Designing a minibinder against endoribonuclease YbeY

The target, YbeY from Planctomycetota, possibly one domain of the protein: MAPVVDVRLDAPVKRLEAERAWVQEHLAACLVHVAGRVARVTVEIIDDHRMSALHERFSNVPGTTDVLTFPASGPGEPVEVDIAVCVDEAARQSRARAHELRHELLLYALHGVLHCTGFDDRTPDDHARMHAEEDRILQAIGLGAVYAREERS

The starting binder, 88 residues long: MSLEEFVDEVVEAAVRYVEEALENGEDPDFLLFEGAEPRTFDDGNPVFDYFFLVRRDSDGDMRIHVRIRDADGNTLDVARRRRVRRRR

A model of the two together, with the target as the first chain:
Amino acid sequence: MAPVVDVRLDAPVKRLEAERAWVQEHLAACLVHVAGRVARVTVEIIDDHRMSALHERFSNVPGTTDVLTFPASGPGEPVEVDIAVCVDEAARQSRARAHELRHELLLYALHGVLHCTGFDDRTPDDHARMHAEEDRILQAIGLGAVYAREERS
Amino acid sequence: MSLEEFVDEVVEAAVRYVEEALENGEDPDFLLFEGAEPRTFDDGNPVFDYFFLVRRDSDGDMRIHVRIRDADGNTLDVARRRRVRRRR
């Protein structure tokens, strides 16, 4: 059964419908290549203000960040997850890396999903493994050339 | 009261909050609720701050992500699913 993928816009960023739709389509394509069973992914695209509030409350770290994950399934169950991605951070990073806003948002969403499928980023080795899996999946859906610039950094 | 029972109480408070919002004509989705006050168990300990995030899916189920924090800063994170009653 195909996973449910739902990408939503928070009220302050409602203008980003094209990005929302693009990310939803391409995240669904990514999930075909994710190891393990995924039942549902819901992504909210939010601004710095909202991300700072969530980050402080749920991670006890002041300030904004790129992605937060809120797993909603238990061990051994198909993955259900709610993800918040920060458009302001994505905009800053897309300018720094010379790719488009929607590419950065997709990467954040995929990163959040992989956290729920057994990947981790606590150590440098774990971080490298997660990046490699992200790259493999993005290449599998035809976006490898877009993200190649990021890896040269 | 066990910690699991406390989590269930927080979740039911989240449901009531969403039901009130719906009755007031709001459409709560992606709602962050910060604990309005610490909870103290009947024996006077422990004291918990709590926060919850409510997400609604398109079929009407509600997912509630709860963080409970004790006075020492230790945290418990759990998720629960509930159906919310609709008014109009």
């Amino acid at each position: 059964m195909a996973p449910v993928v739902d990408v939503r816009l928070d009220a302050p960023v409602k203008r980003l419908e094209a990005e929302r739709a693009w990310v939803q389509e391409h995240l669904a394509a990514c999930l075909v290549h994710v190891a393990g069973r995924v039942a549902r992914v819901t992504v909210e695209i939010i601004d710095d203000h909202r991300m700072s509030a969530l980050h402080e409350r749920f991670s006890n770290v002041p300030g904004t960040t790129d992605v937060l994950t809120f797993p909603a399934s238990g061990p051994g169950e198909p993955v259900e997850v709610d993800i918040a991605v920060c458009v302001d951070e994505a905009a800053r990073q897309s300018r720094a890396r010379a790719h488009e806003l929607r590419h950065e948002l997709l990467l954040y969403a995929l990163h959040g999903v992989l956290h729920c499928t057994g990947f981790d980023d606590r150590t440098p080795d774990d971080h490298a493994r997660m990046h490699a899996e992200e790259d493999r999946i993005l290449q599998a859906i035809g976006l490898g050339a877009v993200y190649a610039r990021e890896e040269r950094s | 009261m066990s910690l699991e029972e406390f989590v269930d109480e927080v979740v039911e408070a989240a449901v009531r909050y969403v039901e009130e919002a719906l009755e007031n004509g709001e459409d709560p989705d992606f709602l962050l609720f910060e604990g309005a006050e610490p909870r103290t168990f009947d024996d006077g300990n422990p004291v918990f701050d709590y926060f919850f995030l409510v997400r609604r899916d398109s079929d009407g189920d509600m997912r509630i992500h709860v963080r409970i924090r004790d006075a020492d800063g230790n945290t418990l994170d759990v998720a629960r699913r509930r159906r919310v009653r609709r008014r109009r």

The site on the target has a helical part, including Arg50, Ala53, Leu54, Arg57 and Phe58, and a set of strands carrying Arg8, Arg40, Thr42, Glu44, Ile46, Phe70, Glu80 and Asp82. The binder meets this mixture of hydrophobic and charged groups mainly with its four strands. All structures and binding outcomes here come from computation, and none has been measured. Each step makes substitutions in the binder and is judged against the running best, initially the starting design.

1. With p.Glu34Asp/p.Ser58Leu/p.His65Asn, predicted binding is much weaker, and no reliable complex emerges. The binder's His65, on strand 3, had lain against the target's Phe70 and Ala72 and hydrogen-bonded to its Asp82. The other two positions made little or no contact. Asparagine can still form hydrogen bonds but has no ring to pack, a plausible cost that this step does not isolate.

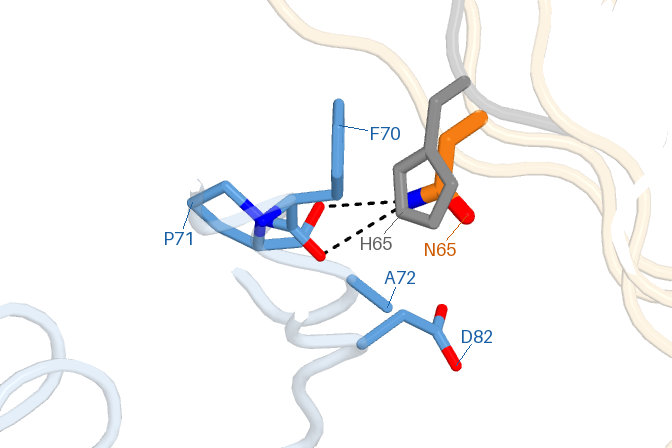
The p.His65Asn substitution beside target Phe70, Pro71, Ala72 and Asp82, with the old side chain gray, the new one orange and target residues blue. Each close-up shows one of several predicted models, with close polar atoms joined by dashes; the description keeps to bonds found in a majority of the models.

2. The combination p.Leu32Tyr/p.Glu34Thr/p.Leu53Tyr is predicted to be strongly deleterious, leaving the binder's placement uncertain. Binder Leu32, on strand 1, had covered target Ala53 and Leu54, while binder Leu53, on strand 2, covered target Phe58 and Phe70. Tyrosines may be too bulky and polar for these hydrophobic contacts.

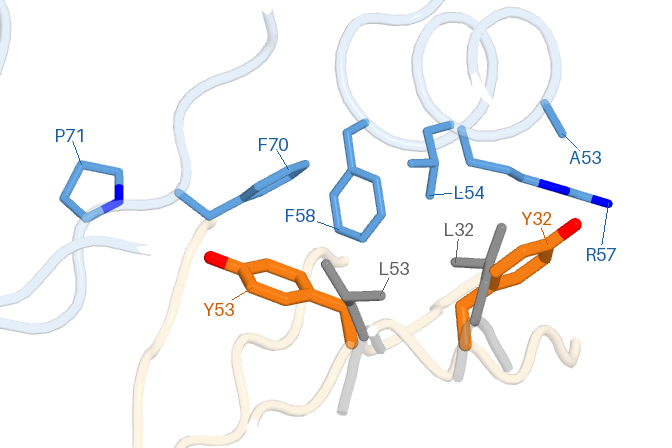
The p.Leu53Tyr and p.Leu32Tyr substitutions near target Ala53, Leu54, Arg57, Phe58 and Phe70.

3. For p.Leu31Ile/p.Ala79Leu, predicted binding is far weaker, again without a dependable pose. Binder Leu31 only grazed target Arg50, and binder Ala79, on strand 4, only grazed target Pro71 and Ala72. Such light contacts do not explain the loss.

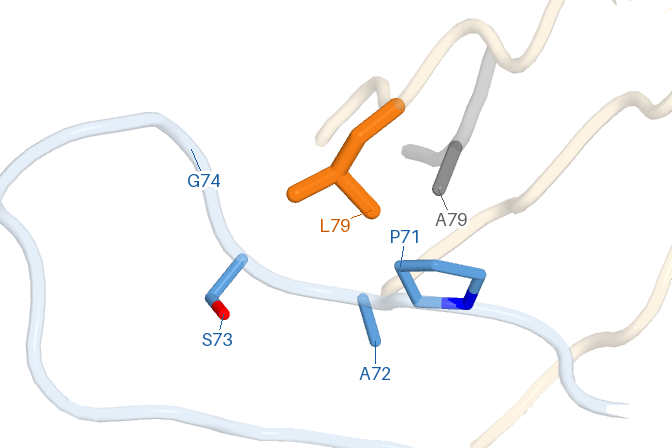
The p.Ala79Leu substitution near target Pro71, Ala72, Ser73 and Gly74.

4. The substitution p.Arg56Met is predicted to be strongly beneficial and gives a new running best. This strand 2 position keeps its backbone hydrogen bond to target Arg8, and binder Leu32 gains contact with target Arg57. Removing a positive charge near the target's Arg8 may ease repulsion, but the contacts alone hardly account for so large a gain.

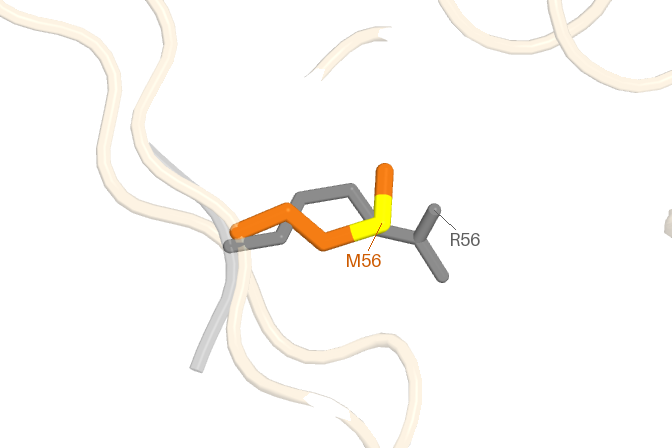
The p.Arg56Met substitution, with no target residue near enough to be drawn.

5. With p.Leu32Ser, predicted binding is much weaker. In the running best, the leucine touches target Ala53, Leu54, Arg57 and Phe58, whereas serine offers only a hydrogen bond to that arginine. Binder Phe30 also leaves target Ile46, and binder Asp57 loses its salt bridge to target Arg8. A small polar group apparently cannot replace the hydrophobic cover.

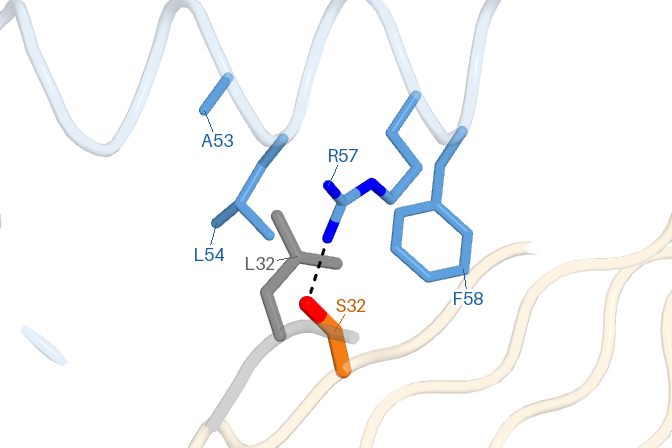
The p.Leu32Ser substitution facing target Ala53, Leu54, Arg57 and Phe58.

6. A large drop in predicted binding follows p.Leu32Ile/p.Phe51Ile/p.Phe52Tyr. Binder Ile32 retains target Leu54 and Arg57 but misses Ala53 and Phe58. On strand 2, binder Ile51 keeps the phenylalanine's partners, target Arg57 and Phe58, and position 52 stays peripheral. Isoleucine branches closer to the backbone than leucine, so shape at position 32 may matter as well as hydrophobicity.

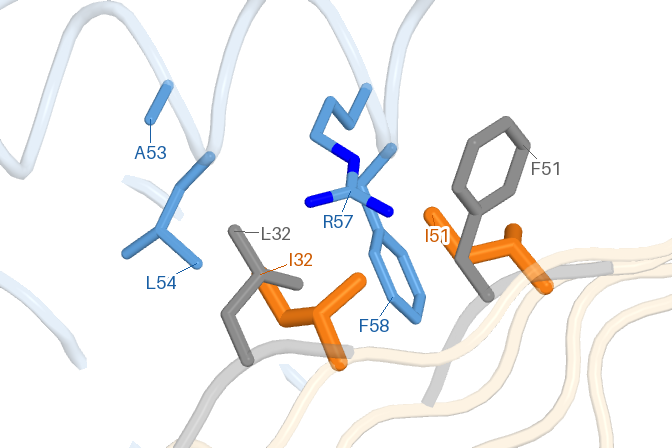
The p.Leu32Ile and p.Phe51Ile substitutions beside target Ala53, Leu54, Arg57 and Phe58.

7. The substitution p.Arg67Leu is predicted to be deleterious. On strand 3, the arginine both packed against target Phe58 and hydrogen-bonded to its backbone. Leucine keeps only the packing, and the missing bond may be the cost. Elsewhere, binder Glu34 gains packing with target Arg57, while binder Leu32 slips off target Leu54.

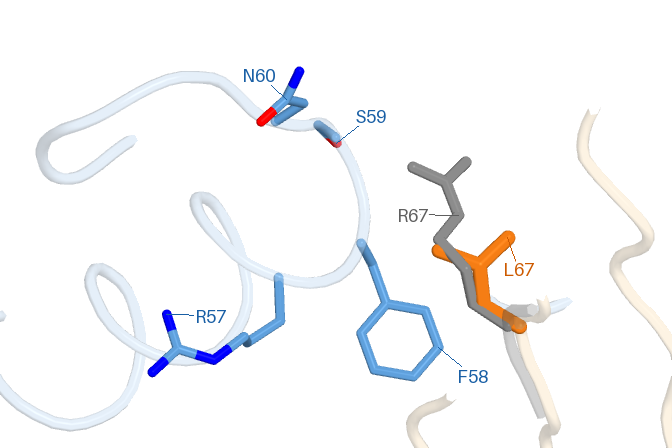
The p.Arg67Leu substitution near target Arg57, Phe58, Ser59 and Asn60.

8. Predicted binding is weaker with p.Asp29Ile/p.His65Tyr/p.Arg67Ala. Binder Tyr65 extends the histidine's contacts, reaching target Phe58 and hydrogen-bonding to the backbone of target Phe70. However, the binder's loop position 29 loses its salt bridge to target Arg8, Ala67 lacks the arginine's hydrogen bond, and binder Leu32 and Phe51 lose some packing. A richer contact at one position need not improve the whole.

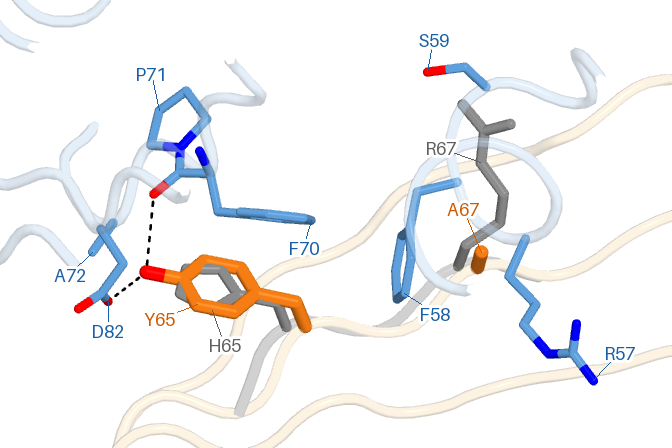
The p.His65Tyr and p.Arg67Ala substitutions near target Arg57, Phe58, Phe70, Ala72 and Asp82.

9. The pair p.Leu32Glu/p.Met56Tyr is predicted to be highly deleterious, and the complex cannot be modelled with confidence. Glutamate would put a charge against target Ala53, Leu54 and Phe58, probably a poor exchange even with target Arg57 nearby. Binder position 56 had bonded through its backbone, and the tyrosine's share of the loss is unknown.

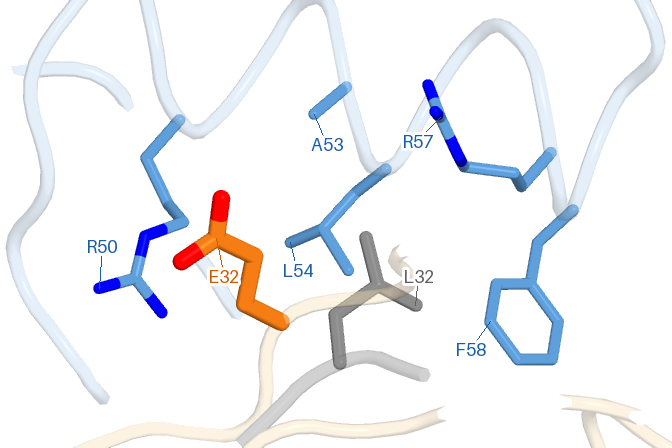
The p.Leu32Glu substitution, laid onto the earlier design's pose, with target Ala53, Leu54, Arg57 and Phe58.

10. With p.Asp29Ala/p.Glu34Ser, predicted binding falls sharply and no settled pose is found. Two salt bridges are removed together, from binder Asp29 to target Arg8 and from binder Glu34 to target Arg57. Acidic partners probably suit these arginines, though either substitution could dominate the result.

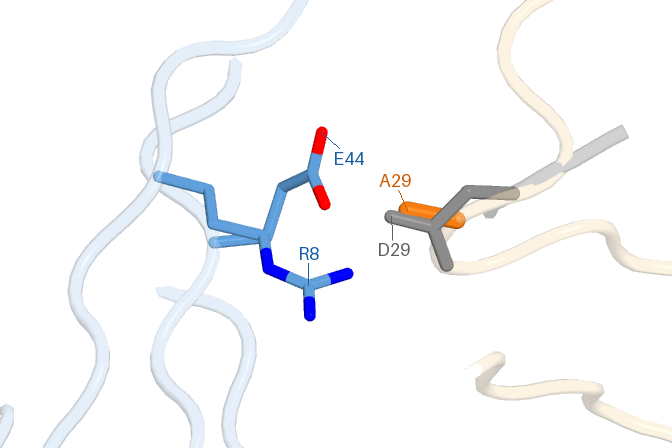
The p.Asp29Ala substitution near target Arg8 and Glu44.

11. For p.Leu32Trp/p.Arg81Tyr, predicted binding is much weaker. Binder Trp32 touches target Ala53 and Arg57 but loses Leu54 and Phe58, suggesting that its broad ring cannot settle where leucine did. On strand 4, binder Tyr81 trades a salt bridge with target Glu80 for a hydrogen bond. The salt bridge between binder Asp57 and target Arg8 also disappears.

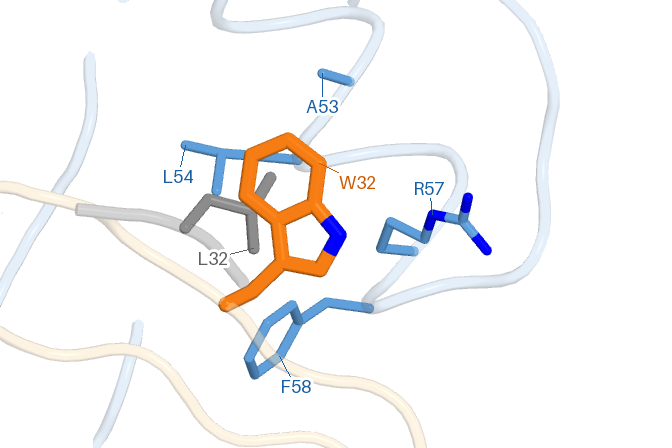
The p.Leu32Trp substitution beside target Ala53, Leu54, Arg57 and Phe58.

12. The set p.Leu32Arg/p.Phe51Leu/p.Leu53Arg is predicted to be strongly deleterious, with no trustworthy binding geometry. All three positions had packed around target Phe58. The two new arginines would bring positive charge to a hydrophobic patch flanked by target Arg50 and Arg57, making both burial of charge and repulsion likely penalties.

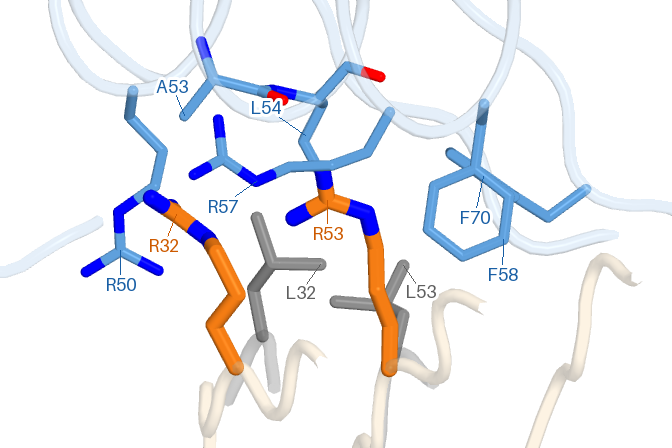
The p.Leu53Arg and p.Leu32Arg substitutions, laid onto the earlier design's pose, with target Arg50, Leu54, Arg57, Phe58 and Phe70.

13. Predicted binding is far weaker after p.Leu53Ile/p.Asp57His, and the binder's position is unresolved. Binder Leu53 had bridged target Leu54, Phe58 and Phe70, and binder Asp57 had paired with target Arg8. The altered branching, the lost negative charge or both could be responsible.

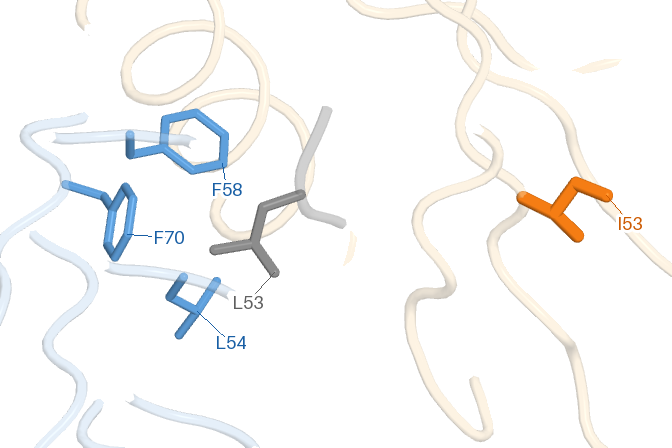
The p.Leu53Ile substitution, laid onto the earlier design's pose, with target Leu54, Phe58 and Phe70.

14. On its own, p.Leu32Lys is predicted to be highly deleterious, yielding no convincing complex. Lysine replaces a compact hydrophobic group on the target's helix with a positive charge beside target Arg57. Like serine, it suggests that this position depends on close nonpolar packing.

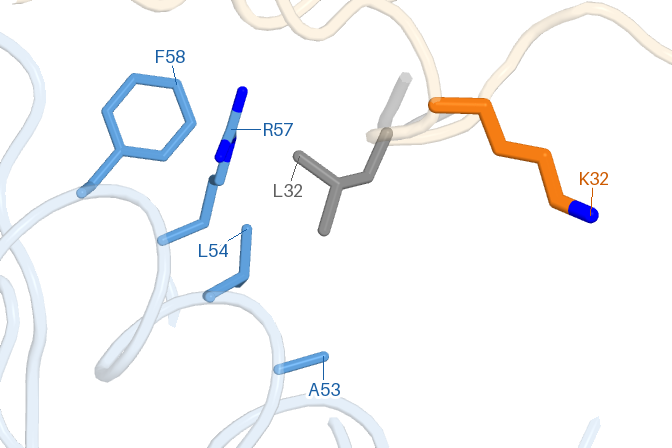
The p.Leu32Lys substitution facing target Ala53, Leu54, Arg57 and Phe58.

15. With p.Arg55Phe/p.Arg81Lys, predicted binding is stronger, and this becomes the running best. Binder Arg55, on strand 2, formed a salt bridge with target Glu44 but sat near target Arg8. Phenylalanine gives up both, keeps contact with target Asp82 and adds packing on target Phe70. Binder Lys81 preserves the salt bridge to target Glu80 without the arginine's closeness to target Arg40, and binder Arg63 gains a hydrogen bond to target Thr42. Less repulsion and added aromatic contact may both contribute.

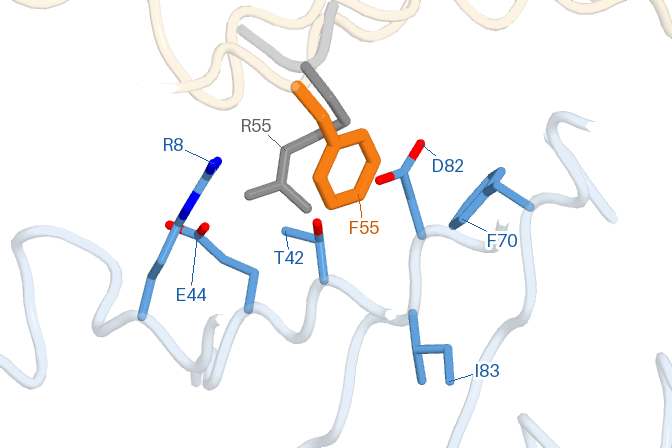
The p.Arg55Phe substitution among target Arg8, Thr42, Glu44, Phe70 and Asp82.

16. Introducing p.Arg67Asn makes predicted binding weaker. Like leucine, asparagine still touches target Phe58 but makes no hydrogen bond to its backbone. Polarity alone seems insufficient, perhaps because the bond requires arginine's reach.

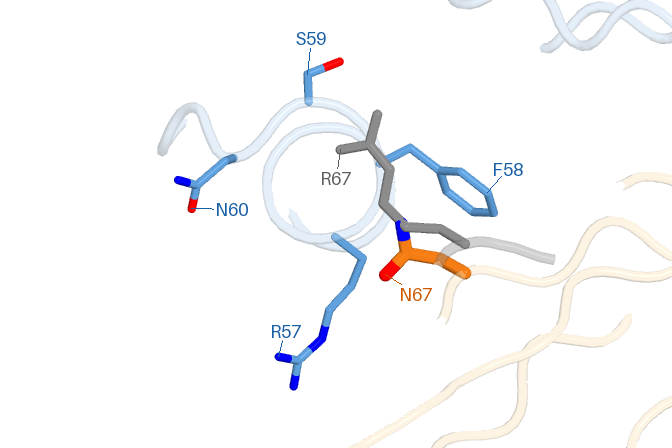
The p.Arg67Asn substitution near target Arg57, Phe58, Ser59 and Asn60.

17. The combination p.Glu23Arg/p.Phe51Ala/p.Arg67Ala is predicted to be beneficial and is carried forward as the running best. Binder position 23, in the helix, makes no lasting contact before or after. Binder Ala51 keeps target Arg57 but loses Phe58, while binder Ala67 touches target Phe58 without the hydrogen bond. Target Arg57 gains a salt bridge from binder Asp49 and packing from binder Glu34. Binder Phe30 picks up target Asp10 and releases Leu54, and binder Asp29 loses its salt bridge to target Arg8. The smaller side chains may allow a shift that repays the lost bonds. Since p.Arg67Ala also featured in the weaker step 8, its value may depend on its neighbors.

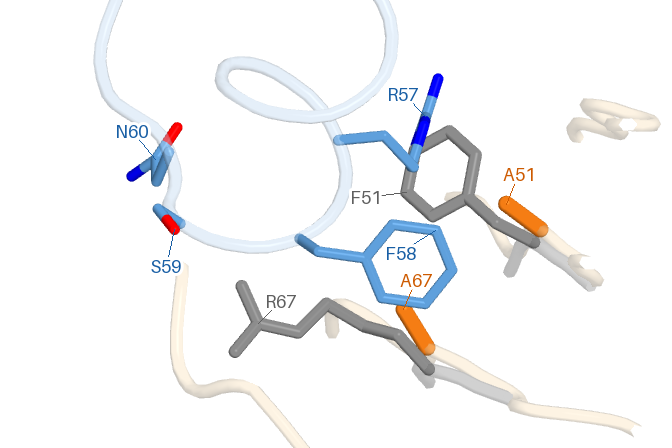
The p.Arg67Ala and p.Phe51Ala substitutions near target Arg57, Phe58, Ser59 and Asn60.

18. For p.Phe30Trp/p.Leu53Gln, predicted binding is much weaker. Binder Trp30, on strand 1, keeps target Glu44 and Arg50 but loses Asp10 and Ile46. Binder Gln53 adds a hydrogen bond to target Arg50 and keeps Leu54 and Phe58, but loses Phe70. Binder Asp29 also loses a backbone hydrogen bond to target Arg8. The new polar bond apparently cannot offset the poorer fit.

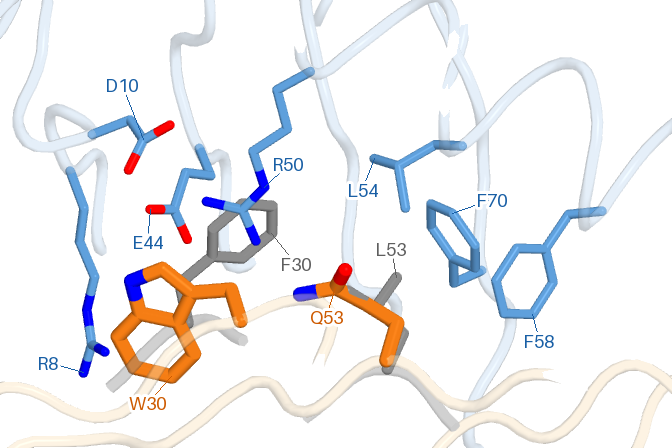
The p.Phe30Trp and p.Leu53Gln substitutions near target Asp10, Glu44, Arg50, Leu54, Phe58 and Phe70.

The best design overall comes from step 17 and carries p.Glu23Arg/p.Phe51Ala/p.Arg55Phe/p.Arg56Met/p.Arg67Ala/p.Arg81Lys. Its interface is modelled with confidence, and its predicted binding is far stronger than the starting design's.

Its sequence is: MSLEEFVDEVVEAAVRYVEEALRNGEDPDFLLFEGAEPRTFDDGNPVFDYAFLVFMDSDGDMRIHVAIRDADGNTLDVARKRRVRRRR

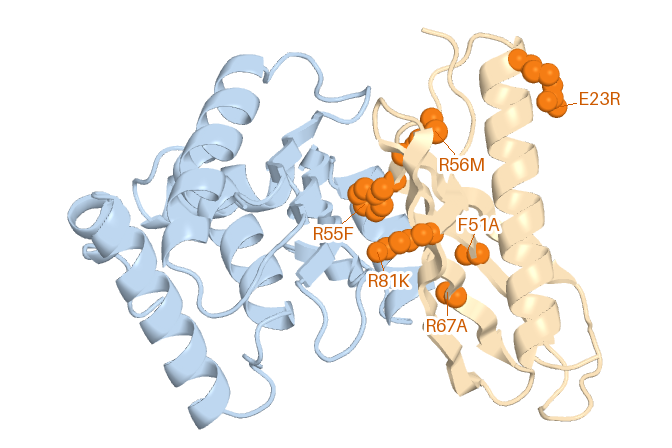
The final complex, with the target pale blue, the binder pale orange and side chains that differ from the start as orange spheres.

The predictions favor a binder with a closely fitted hydrophobic center. Leu32 covers target Ala53 and Leu54, Leu53 spans target Leu54, Phe58 and Phe70, and the rings of Phe30 and Phe55 rest on target Ile46 and Phe70 respectively. Binder position 56 favors methionine over arginine while its backbone bonds to target Arg8.

Around this center, the predictions favor complementary polar groups: binder Glu34 and Asp49 for target Arg57, binder Arg63 and His65 for target Asp82, and binder Lys81 for target Glu80. They argue against charged, polar, bulkier or differently branched replacements for the two leucines, although only serine and lysine at position 32 are tested alone. Needless positive charge near the target's arginines also seems best avoided. At binder position 67, arginine is preferred to leucine or asparagine, and alanine is favored only in the company of binder Ala51 and Arg23.